# Substitutions in a minibinder against a ChsH2 zinc ribbon protein

The target is a ChsH2 rubredoxin-like zinc ribbon domain-containing protein from Chloroflexota.

Target sequence: MNDDFVTAGVNLQFHYAAGAAASRFLCALRDEQKIFGARCPECRRVLAPARSFCPRCFVETNEWLEVGPGGTLSAFVAPPFAQLLEPALTLALIQLDGADTAFVHRLGEFDAPMLRRGLRVAPVFAASRQGHILDLAYFKPVEFDNAHSI

Starting binder sequence: GKKMKYIVETPYGVFPAPNEELADLIAQYLGLGSDDAYYIPVEKEEEYEKAEEEASLEAQLKRLKESDLSPEAKNVIANLLYMYENGEIEF

Computed backbone of the complex, before any changes:
């Protein structure tokens, strides 16, 4: 099957270094608009994003499961320097529901004075998806979930 | 528990991390599309200090700039490094 080599034309930002879990994760973003993690068979942590190896236990993962899709904002930053990029990004650490590791991604559709740790966030997927991390375009605050959740 | 320090080995270089949570985040994003990033505990303070000297933000940004990652992936990783440098990732 030559699809992985042709993927370079679709996903020029990434070489095809992905293992099975990373491929499952990226395919789920592209094809299903779902976020997957991987369970470590030793420490039992659910690693998000899914990885083929547990970095703590250094063992292969072989159980992949959906996490999120929502999460809780645990940290965020907008860099004060225009060092590399326009437009500037607000980067967040997100605790995805069902995951045991933090997930780092960009924020969008937010009111900056309202950002605080503990806010609930939900993913926004790109309309045109190509098999890379930015198929998950950003996370956004959900205005009513945190106020009305039990 | 214990305040273990870590070295994160990645295809883009070796990065120090003062705790497991940051090491894991660095490995997640610097191993983007790859399973070759991982972290190991550091037993000697000298090894951590040496890695820290070699992994300055400027040096890490240079390595990132020279990579063939997309501009958006580079931006995410650069902001992660910035969060680390500014203490936004504390546990």
């Amino acid at each position: 099957m030559n699809d992985d080599f042709v993927t370079a034309g679709v996903n020029l930002q990434f070489h095809y270094a992905a293992g099975a879990a990373a491929s499952r994760f990226l395919c789920a973003l592209r094809d299903e608009q779902k976020i997957f993690g991987a369970r470590c068979p030793e420490c039992r942590r659910v690693l998000a994003p899914a990885r083929s190896f547990c970095p703590r236990c250094f063992v292969e993962t072989n159980e992949w499961l959906e996490v999120g899709p929502g999460g809780t904002l645990s940290a965020f930053v907008a860099p004060p320097f225009a060092q590399l990029l326009e437009p500037a990004l607000t980067l967040a650490l997100i605790q995805l529901d069902g995951a045991d590791t933090a997930f780092v991604h960009r924020l969008g559709e937010f009111d900056a004075p309202m950002l605080r740790r503990g806010l609930r966030v939900a993913p926004v997927f790109a309309a045109s998806r190509q098999g890379h991390i930015l198929d998950l375009a950003y996370f956004k605050p959900v205005e009513f979930d945190n106020a009305h959740s039990i | 528990g214990k305040k273990m320090k870590y070295i994160v080995e990645t295809p883009y270089g070796v990065f120090p991390a003062p705790n497991e949570e940051l090491a894991d985040l660095i490995a997640q994003y610097l191993g983007l599309g790859s399973d070759d990033a991982y972290y190991i505990p550091v037993e000697k303070e000298e090894e951590y200090e040496k890695a820290e000297e070699e992994a300055s933000l400027e040096a890490q940004l240079k390595r990132l700039k020279e990579s063939d990652l997309s501009p958006e992936a580079k931006n995410v990783i650069a902001n992660l490094l910035y969060m680390y440098e500014n203490g936004e990732i504390e546990f």

All structures here are computer models, and every effect on binding is predicted from them rather than measured.

## Candidate 1: glutamate 72 to serine, alanine 73 to aspartate, tyrosine 82 to phenylalanine

In binder helix 4, Glu72 lies against target Leu134, Ala73 has no stable partner, and Tyr82 meets target Pro80 and Phe81. Predicted binding is essentially unchanged, so the starting design remains the reference. The binder shifts, Ser72 only grazes Leu134, and Phe82 meets target Pro79 and Phe81, suggesting that the ring can serve without its hydroxyl.

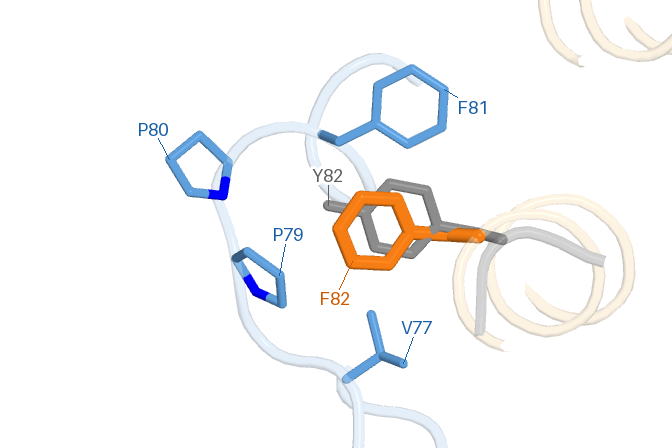
Tyrosine 82 to phenylalanine near target Pro79, Pro80 and Phe81, with the old side chain gray, the new orange and target residues blue. Dashes in these pictures mark polar contacts in a single prediction; only those that persist from model to model count as bonds in the text.

## Candidate 2: glutamate 20 to glutamine, glutamine 28 to asparagine, leucine 32 to isoleucine, glutamate 90 to lysine

In binder helix 1, Glu20 forms a salt bridge with target Arg56, and Gln28 touches target Pro49. In the loops, Leu32 meets target Ile133, while Glu90 has no lasting contact.

The calculation favors this candidate, which becomes the reference. Asn28 hydrogen-bonds to target Arg51, and Ile32 reaches target Leu26, Pro49 and Ile133. These gains may outweigh the lost salt bridge, though no substitution can be credited alone.

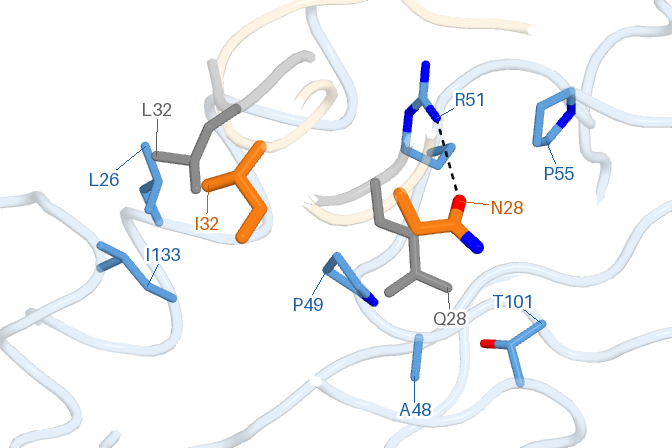
Leucine 32 to isoleucine and glutamine 28 to asparagine, with target Leu26, Pro49, Arg51 and Ile133.

## Candidate 3: aspartate 36 to tyrosine, valine 76 to histidine, leucine 80 to tryptophan

The binder's loop residue Asp36 has no regular partner. In helix 4, Val76 and Leu80 rest on target Leu91, with Leu80 also reaching target Val104. The substitutions are predicted to impair binding severely, and no reliable complex emerges. Bulky rings may not fit where aliphatic side chains meet this hydrophobic surface.

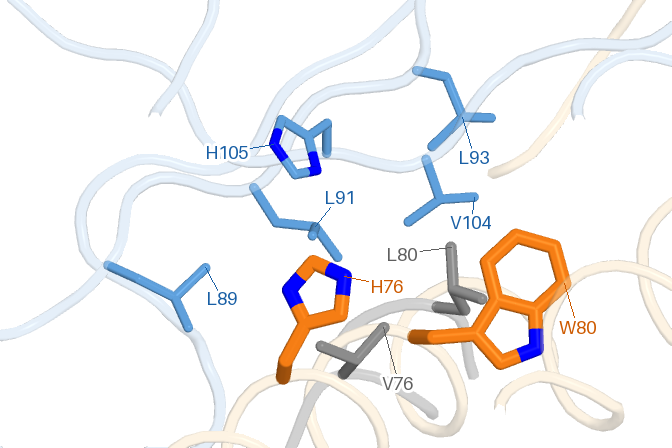
Valine 76 to histidine and leucine 80 to tryptophan, overlaid on the reference near target Leu91 and Val104.

## Candidate 4: glutamine 20 to tyrosine

Gln20, in binder helix 1, only brushes target Arg56. This single substitution is strongly disfavored by the calculation. The binder cannot be placed with confidence, so contacts offer no explanation, but a rigid ring may suit this charged site less than a flexible polar chain.

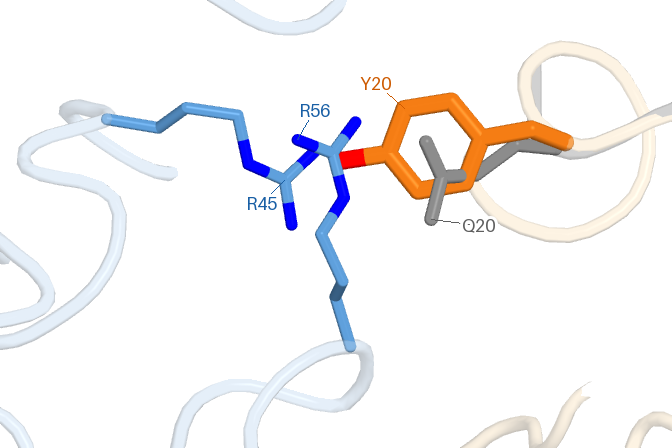
Glutamine 20 to tyrosine, overlaid on the reference near target Arg45 and Arg56.

## Candidate 5: aspartate 35 to leucine, glycine 87 to phenylalanine

Both positions lie in binder loops. Asp35 hydrogen-bonds to target Ser52 and touches Phe53, while Gly87 grazes target Arg117. Binding is predicted to weaken greatly, and the binder's placement becomes uncertain. Leucine's side chain cannot hydrogen-bond, and replacing glycine may strain its loop; either could be responsible.

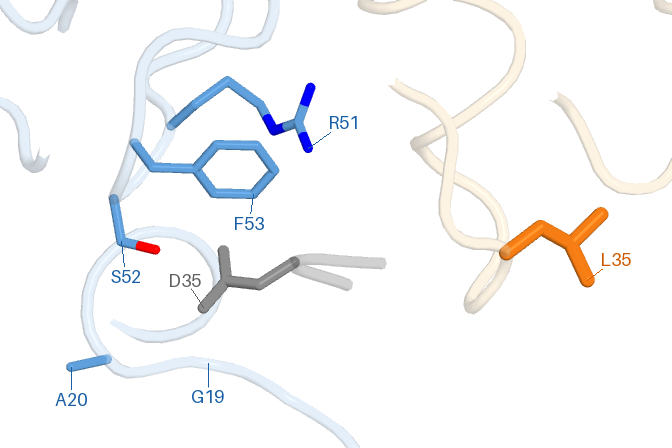
Aspartate 35 to leucine, overlaid on the reference near target Ser52 and Phe53.

## Candidate 6: tyrosine 29 to glutamine, serine 34 to lysine

Tyr29 in binder helix 1 leans on target Val104, and loop residue Ser34 skims target Ala17, Ala22 and Arg51. The calculation heavily disfavors the pair and finds no dependable arrangement. Lost aromatic packing and crowding by the long lysine are both plausible causes.

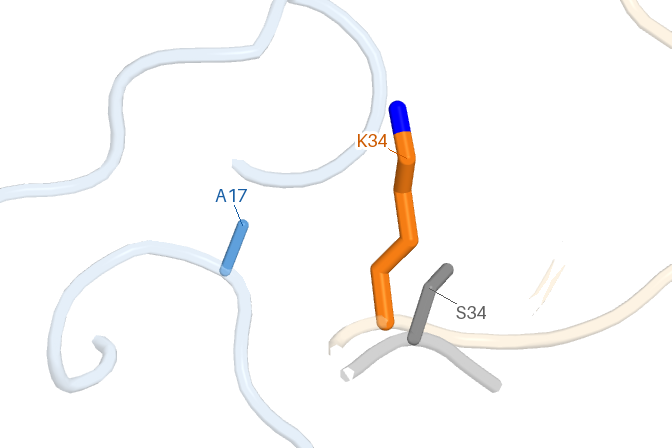
Serine 34 to lysine, overlaid on the reference near target Ala17.

## Candidate 7: aspartate 24 to glycine, aspartate 36 to glycine, glutamate 88 to aspartate

Binder Asp24, in helix 1, forms a salt bridge with target Arg45. In the loops, Asp36 lacks a partner and the Glu88 backbone hydrogen-bonds to target Arg117. This set is predicted to weaken binding sharply, leaving the complex ill-defined. Gly24 cannot form the bridge, and the glycines may also loosen the fold.

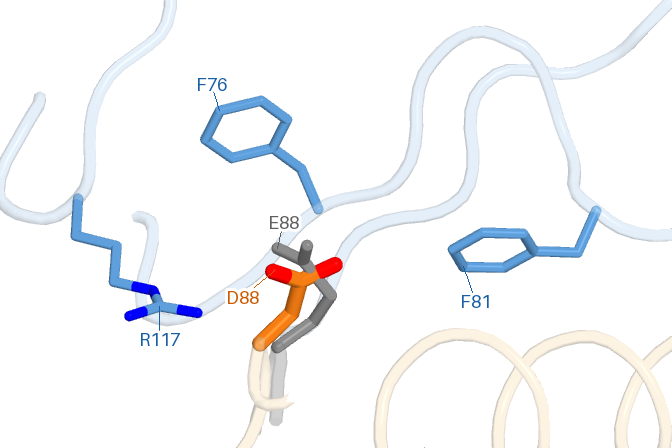
Glutamate 88 to aspartate, overlaid on the reference near target Phe76, Phe81 and Arg117.

## Candidate 8: glutamine 20 to glutamate, aspartate 24 to glutamate

A turn apart on binder helix 1, Gln20 brushes target Arg56 and Asp24 pairs with target Arg45. Together the substitutions are predicted to strengthen binding, giving a new reference. Glu20 recovers its salt bridge, while Glu24 keeps Arg45 and also reaches target Pro55. Restored charge and longer reach may both help.

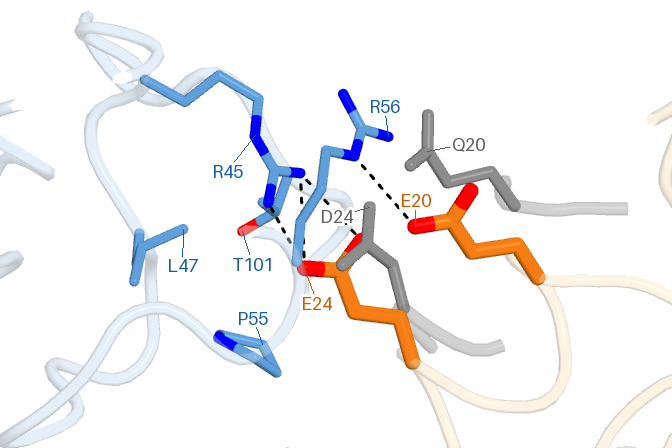
Aspartate 24 to glutamate and glutamine 20 to glutamate, with target Arg45, Pro55 and Arg56.

## Candidate 9: glutamate 21 to arginine

Glu21 in binder helix 1 makes no persistent target contact. Arginine is predicted to improve binding and joins the reference. It only skims target Ser74, Leu93 and Ala102, but binder Ile32, Leu61 and Glu72 gain contacts with target Phe25, Leu84 and Leu134, respectively. The benefit may be indirect, perhaps through less charge repulsion within this acidic helix.

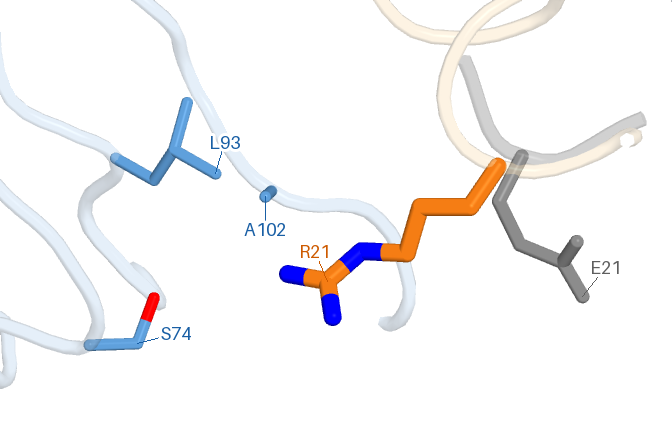
Glutamate 21 to arginine, with target Ser74, Leu93 and Ala102.

## Candidate 10: glutamate 20 to leucine, aspartate 35 to valine, isoleucine 40 to methionine, lysine 90 to arginine

Binder Glu20 pairs with target Arg56, and Asp35 hydrogen-bonds to target Ser52 and the Gly19 backbone. Ile40, in strand 3, grazes target Phe58; Lys90 has no stable partner. The combination is predicted to impair binding greatly, and no trustworthy placement results. Losing the polar interactions at positions 20 and 35 is a likely cause.

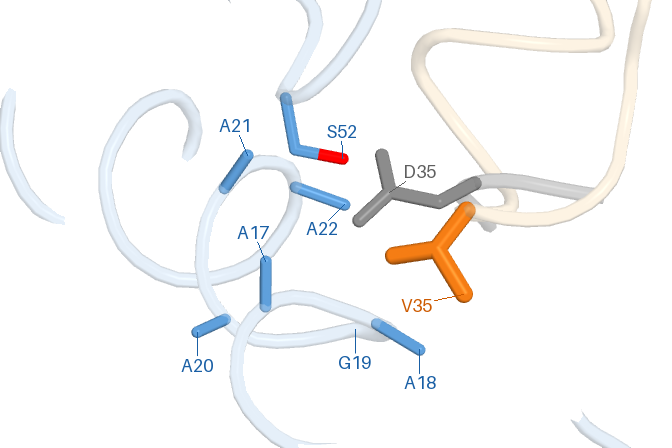
Aspartate 35 to valine, overlaid on the reference near target Ala18, Gly19 and Ser52.

## Candidate 11: glutamine 60 to alanine, asparagine 79 to alanine

Gln60 in binder helix 3 has no consistent target contact. Asn79 in helix 4 touches target Phe81 and Leu91 and hydrogen-bonds to the Phe81 backbone. The pair is strongly disfavored by the calculation. Ala79 retains only Leu91, the binder shifts, and contacts with target Leu84 and Leu89 disappear. This candidate alone cannot show which alanine is costly.

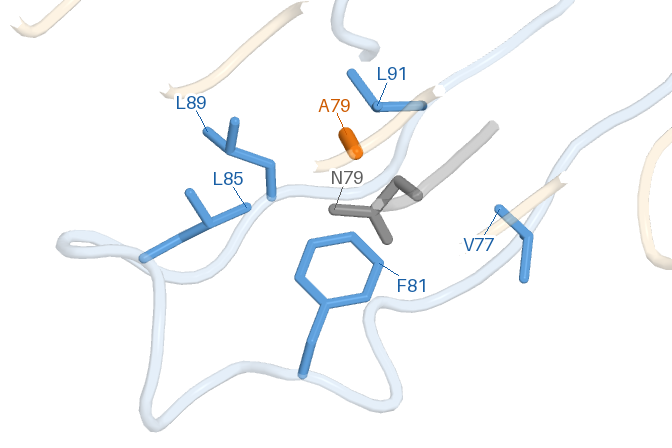
Asparagine 79 to alanine, with target Phe81, Leu89 and Leu91.

## Candidate 12: alanine 17 to methionine, lysine 65 to glutamate, asparagine 79 to alanine

Binder Ala17 in strand 2 and Lys65 in helix 3 have no regular target partners, while Asn79 again starts against target Phe81 and Leu91. The calculation favors this set, and all three enter the reference.

Met17 and Glu65 gain no lasting contacts, but Ala79 nestles against target Pro79 and Leu91, and binder Asn75, Tyr82 and Met83 gain packing nearby. The Leu84 and Leu89 contacts on the target vanish here too, so they cannot alone explain candidate 11. Its setback may instead involve losing Gln60.

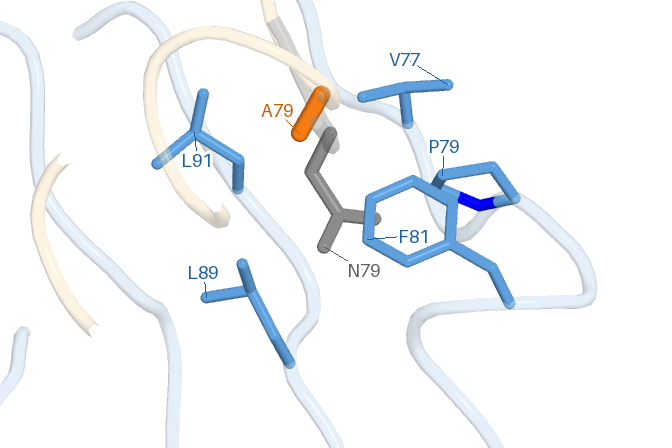
Asparagine 79 to alanine, with target Pro79, Phe81 and Leu91.

## Candidate 13: asparagine 28 to glutamine, glutamate 47 to aspartate

Binder Asn28 touches target Pro49 and hydrogen-bonds to Arg51. Glu47, in helix 2, lies against target Met1, Asn2 and Phe5, bonding to the Asn2 backbone. The two substitutions are predicted to weaken binding. Gln28 adds hydrogen bonds to the target backbone at Ala48 and Pro49, but the binder shifts and Asp47 disengages. Aspartate may be too short to reach the target's N-terminus.

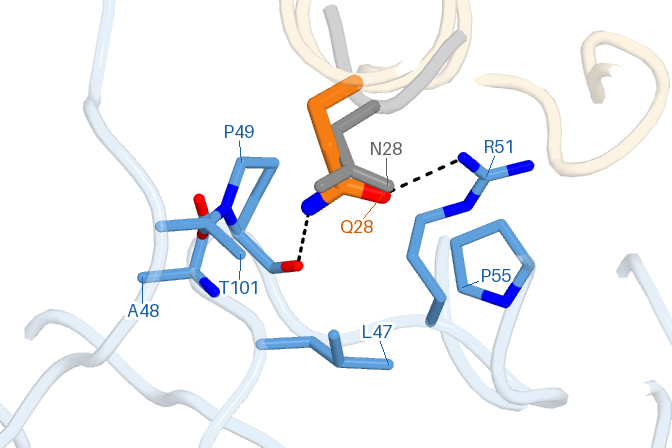
Asparagine 28 to glutamine, with target Ala48, Pro49 and Arg51.

## Candidate 14: glutamate 20 to glutamine, lysine 50 to leucine, asparagine 75 to tyrosine

Binder Glu20 bridges to target Arg56, Lys50 in helix 2 has no fixed partner, and Asn75 in helix 4 meets target Phe81 and Leu85. The calculation disfavors this candidate by a wide margin.

Tyr75 makes broad contact between target Pro79 and Leu91, yet the binder moves and its Ala79 and Leu80 leave Leu91. The ring may displace its neighbors, although the lost Arg56 salt bridge could also contribute.

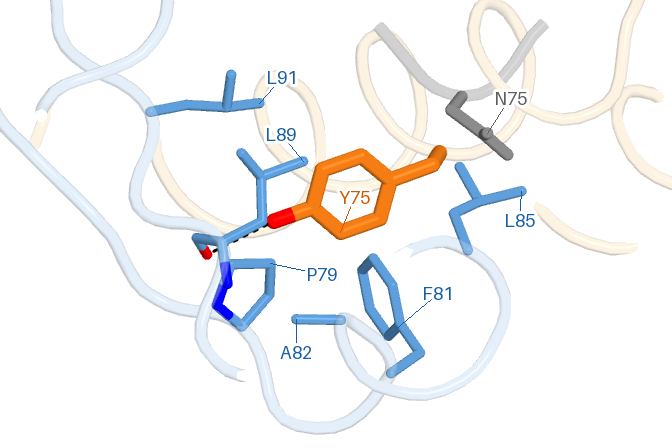
Asparagine 75 to tyrosine, with target Pro79, Phe81, Leu85, Leu89 and Leu91.

## Candidate 15: isoleucine 32 to aspartate, isoleucine 40 to serine, glutamate 47 to aspartate, alanine 79 to asparagine

Binder Ile32 sits among target Phe25, Pro49 and Ile133, and Ile40 rests on target Phe58. Glu47 holds the target's N-terminus, while Ala79 meets target Pro79 and Leu91. Binding is predicted to weaken drastically.

In the shifted complex, Asp32 keeps only Ile133, Ser40 and Asp47 lose their partners, and Asn79 turns to target Pro80 and the Phe81 backbone. Lost packing and a charge in a hydrophobic patch probably contribute.

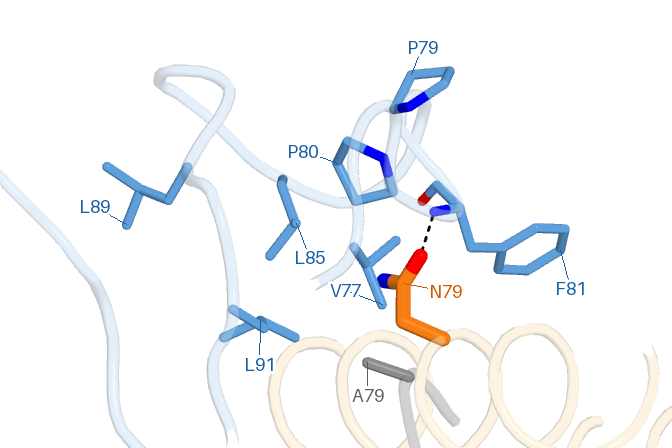
Alanine 79 to asparagine, with target Pro79, Pro80, Phe81 and Leu91.

## What the predictions favor

Candidate 12 is the best design overall, with a confidently modelled interface and predicted binding far better than at the start. It carries Met17, Arg21, Glu24, Asn28, Ile32, Glu65, Ala79 and Lys90, with the original Glu20 restored.

Final binder sequence: GKKMKYIVETPYGVFPMPNERLAELIANYLGIGSDDAYYIPVEKEEEYEKAEEEASLEAQLKRLEESDLSPEAKNVIAALLYMYENGEIKF

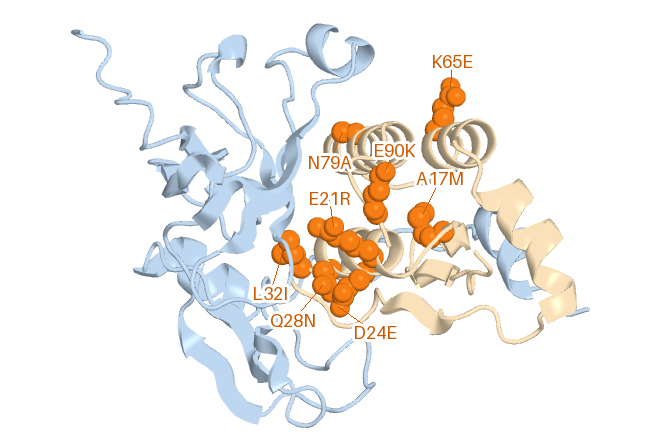
The final complex, with the target pale blue, the binder pale orange and side chains that differ from the start as orange spheres.

Around helix 1, the predictions favor matched polar chemistry: glutamates at binder positions 20 and 24 for target Arg56 and Arg45, Asn28 for target Arg51, and Asp35 for target Ser52. Arginine is preferred to glutamate at 21, the only gain isolated by a single substitution. In helix 2, Glu47 supplies the reach to the target's N-terminus.

Elsewhere they favor close hydrophobic fit. Binder Ile32 meets target Phe25, Pro49 and Ile133, while Tyr38, Tyr39 and Ile40 cover target Phe53, Pro55 and Phe58. Binder Leu25, Val76, Ala79, Leu80 and Met83 line the surface around target Leu91, Leu93 and Val104, and an aromatic ring at 82 meets target Pro79 and Phe81.

The predictions disfavor tyrosine at 20. Combined substitutions also caution, less decisively, against bulky rings at 75, 76 and 80, hydrophobic residues at 35, glycine at 24, and polar residues at 32 and 40.